The target is sulfite reductase from Desulfobacterales, possibly a single domain of it.

Target sequence: MAEATFQGKTFTIDEDGFLEDYETGKCEEWIQFVKDQEGIDELNDEHRKVLNVLQDYYEKNGIAPMVRVLSKVTKFKLKHIYELFPSGPGKGACKMAGLPKPTGCV

Starting minibinder: QNLVKARRRLTEKTITVEISAKRKVRIKEMEVFFFIEDDDDDDEIFVEFNFTVDKNGSKTFTFDLKKKIKKKDLDKVKVFVFLYGVEILNQ

All structures and mutation effects here are computed, not measured by experiment.

Problem: Categorise the binder mutations Phe35→Trp and Leu83→Val by predicted effect: affinity-enhancing, affinity-reducing or affinity-neutral.

Solution: Predicted affinity-enhancing, so this design replaces the starting one as the reference. In a binder loop, Phe35 touches only the target's Lys79, while the broader Trp also reaches Leu78 and Tyr82. On strand 6, Val83 keeps Leu's backbone hydrogen bond to target Gly104 and its packing against Val106. Nearby, binder Val81 gains a backbone hydrogen bond to target Val106, and binder Phe82 adds contacts with target Leu78 and Gly104. Either mutation could be responsible.

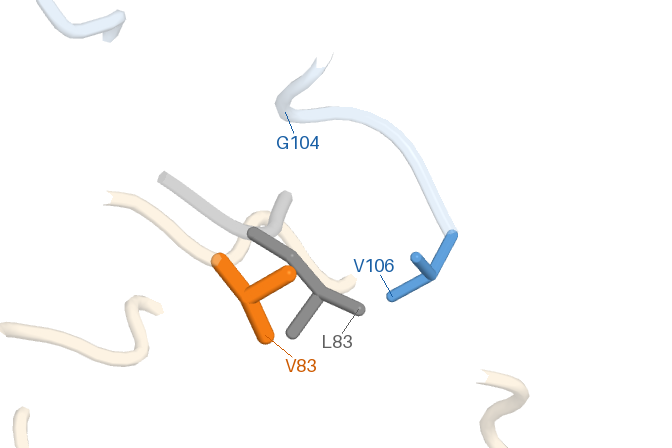
Leu83→Val beside target Gly104 and Val106, with the old side chain gray, the new one orange and target residues blue. Only one of the repeated predictions is pictured each time, with dashes for its possible hydrogen bonds; the discussion ignores those that don't recur across predictions.

Problem: Are Glu29→Asp and Val47→Glu likely to make the binder stickier toward the target?

Solution: No, binding is predicted to be about unchanged, and the reference stays. On strand 3, the shorter Asp29 still touches target Met66 but loses the salt bridge to Arg68. On strand 4, Glu47 forms a salt bridge to that arginine, which Val only grazed. The new charge pair may compensate for the lost one.

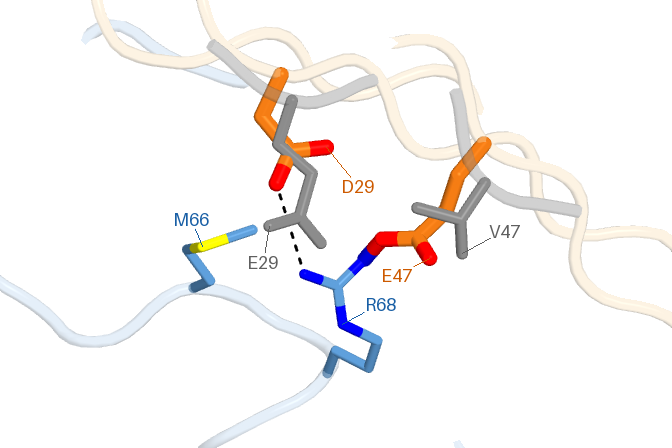
Glu29→Asp and Val47→Glu with target Met66 and Arg68.

Problem: Is the pair Arg8→Trp and Asp39→Trp an upgrade?

Solution: No, more of a predicted sidegrade, and neither is kept. On strand 1, Arg8 hydrogen-bonds to the backbone of target Val106, whereas Trp finds no lasting contact. Loop position 39 bonds to target Lys79 through its own backbone, which Trp does equally well. New salt bridges from binder Asp41 and Asp42 to target Lys77 and Lys79, respectively, may offset the loss.

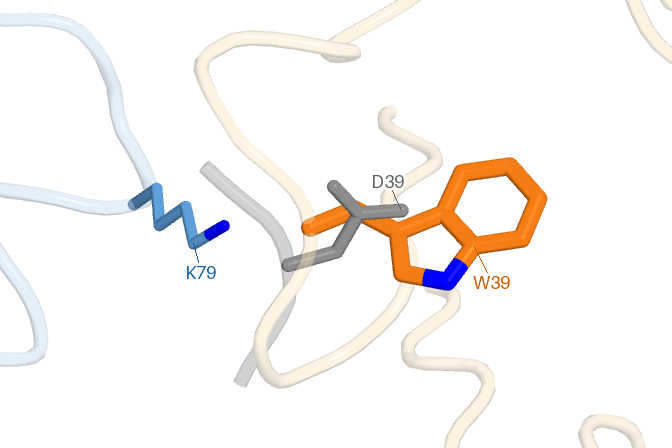
Asp39→Trp beside target Lys79.

Problem: Is Phe33→Trp predicted to enhance affinity, reduce it or leave it alone?

Solution: Predicted affinity-enhancing, and it enters the reference. From strand 3, Phe33 lies against target Val67, Arg68 and Leu78. Trp keeps these contacts and extends to Ser71, so its larger ring probably covers this partly hydrophobic patch more fully.

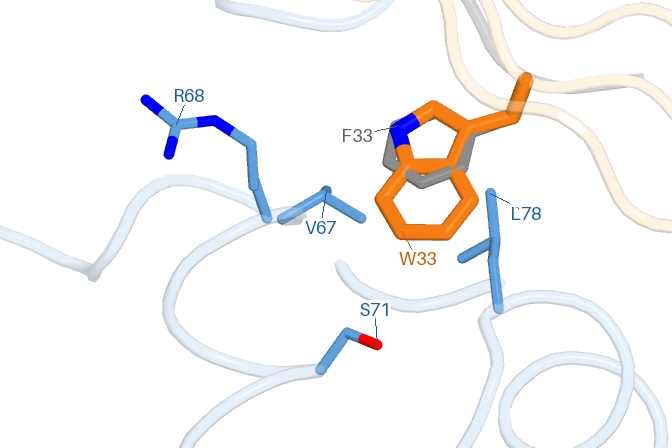
Phe33→Trp among target Val67, Arg68, Ser71 and Leu78.

Problem: Are Trp33→Phe and Phe80→Asp likely to make the binder stickier?

Solution: No, it is predicted to be less sticky, and the reference stays. Returning to Phe33 gives up target Ser71 and undoes a favorable mutation. In a binder loop, Phe80 rests on target Leu78 and Tyr82; Asp leaves Leu78 but adds a hydrogen bond to the tyrosine. The reversal alone could explain the decline, so Asp80's effect is uncertain.

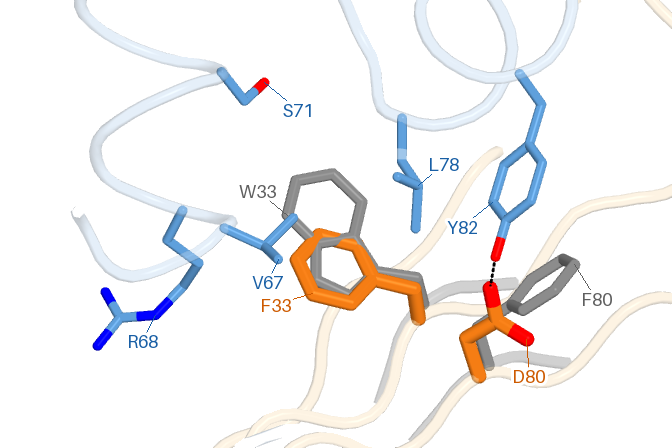
Trp33→Phe and Phe80→Asp with target Val67, Arg68, Ser71, Leu78 and Tyr82.

Problem: Is the pair Glu29→Asp and Glu31→Arg an upgrade?

Solution: No, a large predicted downgrade, and it is discarded. The binder can no longer be placed reliably on the target. In the reference, both strand 3 glutamates form salt bridges with target Arg68, and Glu31 also hydrogen-bonds to its backbone. Shortening one acid and making the other positive plausibly replaces attraction with repulsion, though their separate effects are unresolved.

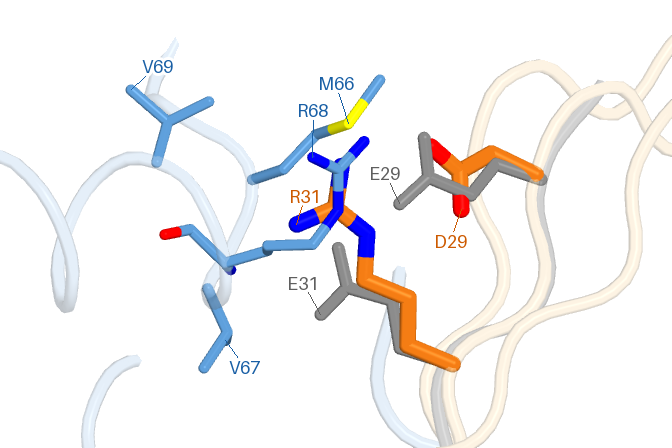
Glu31→Arg and Glu29→Asp, laid onto the earlier design's pose, near target Met66, Val67, Arg68 and Val69.

Problem: Categorise Glu29→Trp with Phe80→His by predicted effect on affinity.

Solution: Predicted affinity-reducing, so the reference stands. Trp29 lies against target Met66 and Arg68 but cannot form a salt bridge, and binder Glu31 loses its hydrogen bond to the arginine's backbone. His80 trades contact with target Leu78 for a hydrogen bond to target Tyr82. The binder's Asp40 and Asp43 also let go of target Lys79 and Lys77. Weaker pairing with Arg68 is a plausible cause, but His80 may contribute.

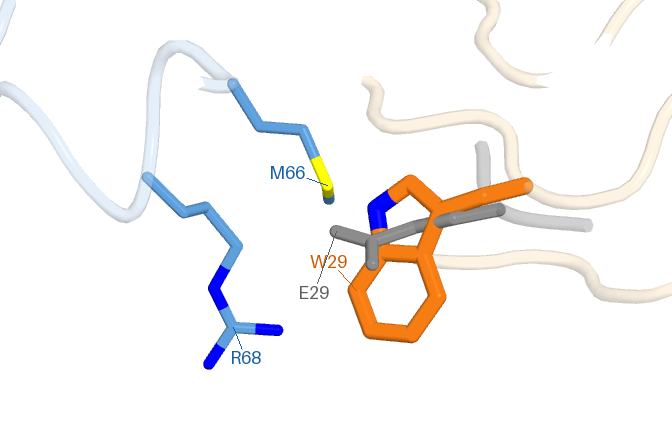
Glu29→Trp beside target Met66 and Arg68.

Problem: Is Val83→Leu likely to make the binder stickier?

Solution: No, predicted less sticky, so Val83 stays. Both residues make a backbone hydrogen bond to target Gly104 and touch Val106, so the contacts do not explain the difference. Valine's preference for strands may steady this segment. This single reversal suggests that Val83 contributed to the first design's gain.

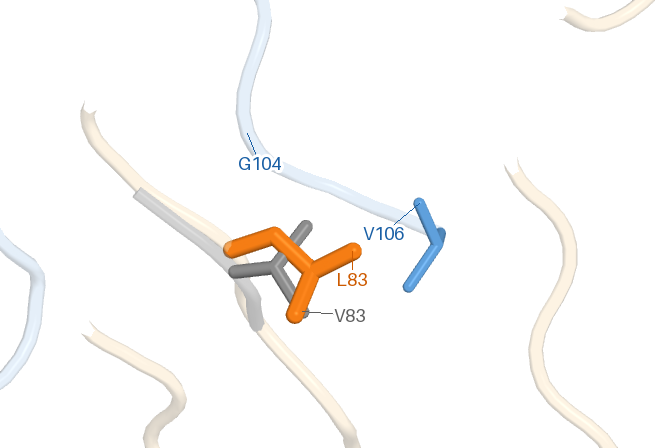
Val83→Leu beside target Gly104 and Val106.

Problem: Is Glu29→Phe an upgrade?

Solution: No, a large predicted downgrade, and Glu29 stays. Phe retains contact with target Met66 but loses the salt bridge to Arg68. Farther away, the binder loses contacts with target Lys77, Lys79 and Gly104. The charge pair may help seat the whole binder, something a ring against methionine seems unable to replace.

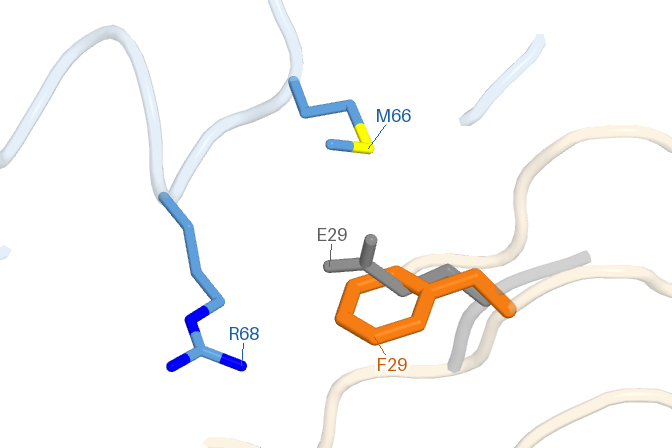
Glu29→Phe beside target Met66 and Arg68.

Problem: Are Glu29→Tyr and Ile36→Phe together predicted to be affinity-enhancing, affinity-reducing or affinity-neutral?

Solution: Strongly affinity-reducing in the prediction, and neither is kept. Tyr29 touches target Met66 and hydrogen-bonds to Arg68, but offers no negative charge. Loop residue Ile36 only brushes target Lys79, and Phe makes no lasting contact. Losing the acid fits the other results at position 29, although Phe36 could share the blame.

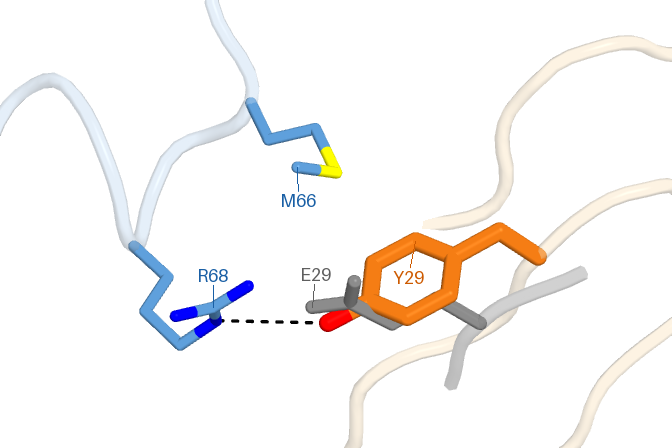
Glu29→Tyr beside target Met66 and Arg68.

Problem: Is Phe80→Leu likely to make the binder stickier?

Solution: No, predicted about unchanged, and the reference keeps Phe. The smaller Leu still rests on target Tyr82 but no longer reaches Leu78. Neither that contact nor an aromatic ring appears essential at this loop position.

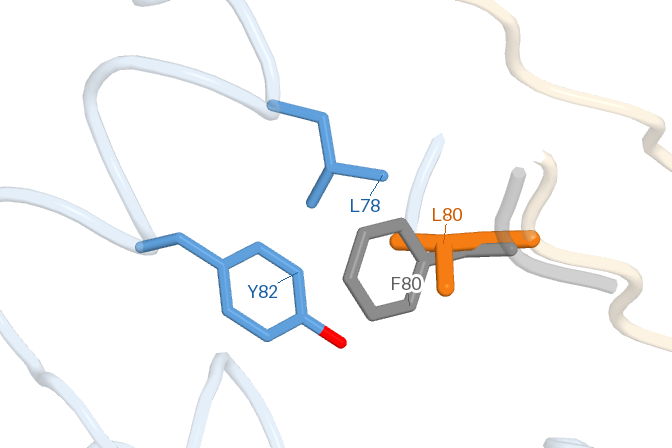
Phe80→Leu with target Leu78 and Tyr82.

Problem: Is the binder mutation Phe82→Glu an upgrade?

Solution: No, a large predicted downgrade with no dependable bound arrangement, so it is discarded. From strand 6, Phe82 nestles among target Val67, Leu78, Pro89, Gly104 and Cys105. Glu probably fails because it removes the ring and puts a charge in a largely nonpolar pocket.

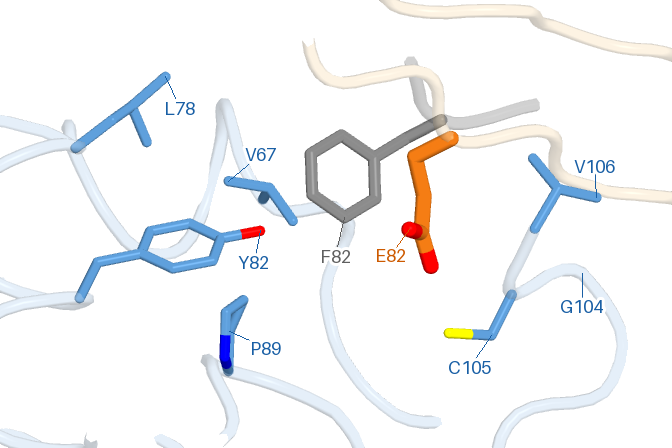
Phe82→Glu among target Val67, Leu78, Tyr82, Pro89, Gly104, Cys105 and Val106.

Problem: Categorise Ile45→Leu by predicted effect on affinity.

Solution: Predicted affinity-enhancing, and it joins the reference. On strand 4, the reference's Ile45 has no consistent target contact, whereas Leu, branching farther from the backbone, reaches target Arg68. Binder Asp43 gains hydrogen bonds to the backbone of target Leu78 and Lys79, and binder Asp42 meets target Lys77, though binder Asp40 loses its salt bridge to Lys79. Both the direct packing and these neighboring adjustments may help.

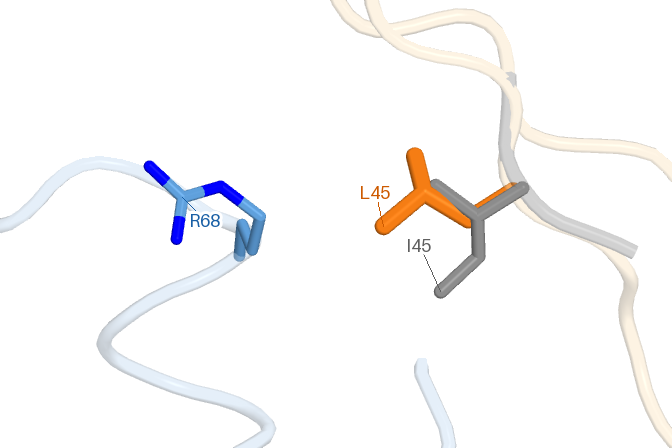
Ile45→Leu beside target Arg68.

Problem: Are Val4→Thr and Trp33→Leu likely to make the binder stickier?

Solution: No, predicted far less sticky, with no reliable placement on the target, so the reference stays. Val4, on strand 1, only skims target Val106, while Trp33 spans target Val67, Arg68, Ser71 and Leu78. Losing that broad ring is the likelier cause, but neither mutation is tested alone.

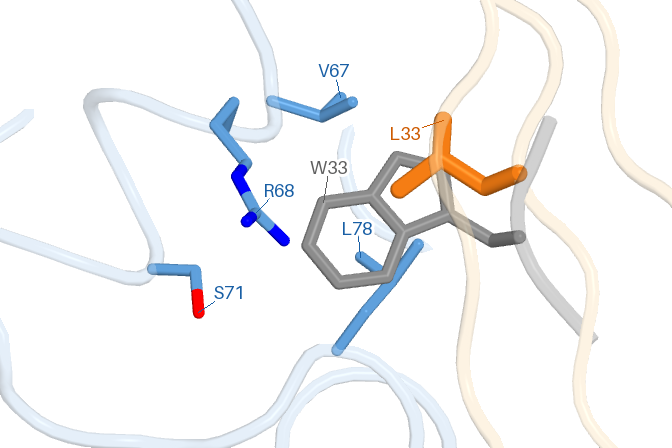
Trp33→Leu among target Val67, Arg68, Ser71 and Leu78.

Problem: Is Asp41→Gly an upgrade?

Solution: No, more of a predicted sidegrade, and Asp41 stays. This loop residue hydrogen-bonds to target Lys79 through its own backbone, and Gly preserves the bond. The side chain therefore seems dispensable.

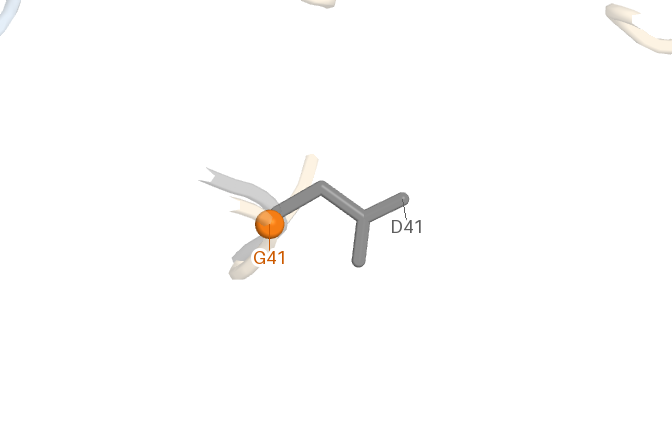
Asp41→Gly, with no target residue close enough to be drawn.

Problem: Categorise the binder mutations Val79→Ile and Phe80→Pro by predicted effect on affinity.

Solution: Predicted affinity-enhancing, and both enter the reference. Neither Val nor Ile at loop position 79 holds a target contact, and Pro80 rests on target Tyr82 as Phe does. The contacts leave the gain unexplained. Proline might stiffen the loop leading into strand 6, but Ile79 could also be responsible.

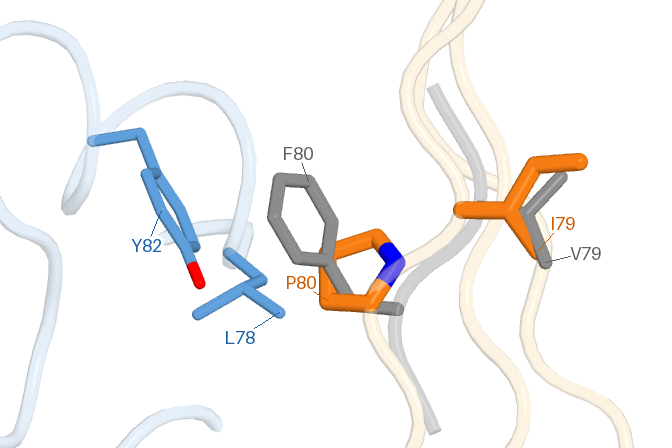
Phe80→Pro and Val79→Ile with target Leu78 and Tyr82.

This last reference is the best design overall. It carries Phe33→Trp, Phe35→Trp, Ile45→Leu, Val79→Ile, Phe80→Pro and Leu83→Val, is predicted to bind far better than the starting design, and has a confidently modelled interface.

Final sequence: QNLVKARRRLTEKTITVEISAKRKVRIKEMEVWFWIEDDDDDDELFVEFNFTVDKNGSKTFTFDLKKKIKKKDLDKVKIPVFVYGVEILNQ

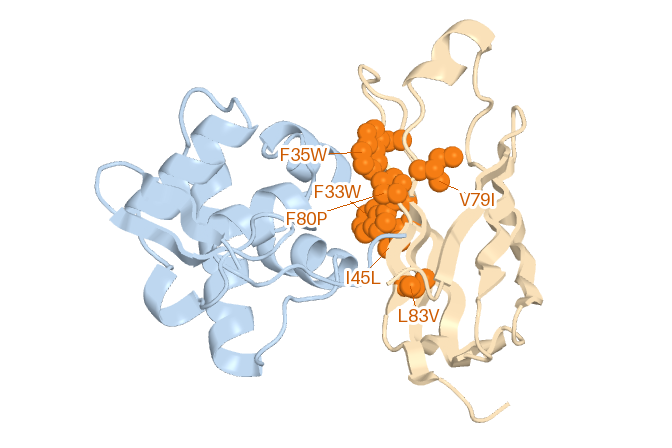
The whole final complex, with the target pale blue, the binder pale orange and side chains that differ from the start as orange spheres.

Against this target, the predictions favor negative charge around its Arg68, supplied by binder Glu29 and Glu31, with binder Leu45 packed alongside. They favor large rings on the nonpolar surface: binder Trp33 over target Val67 and Leu78, binder Phe82 by target Val67 and Cys105, and, less certainly, binder Trp35 against target Leu78, Lys79 and Tyr82. Strand 6 is modelled to pair its backbone with target Gly104 and Val106, with Val preferred to Leu at binder position 83, while binder Tyr84 rests on target Met66. Binder positions 39 and 41 bond through their backbones and appear tolerant, and position 80 accepts a smaller nonpolar residue, with Pro favored in combination with Ile79.

The predictions argue against an aromatic residue at binder position 29 or an acid at 82. On the evidence of paired mutations, they also discourage a positive charge at 31 and a small side chain at 33.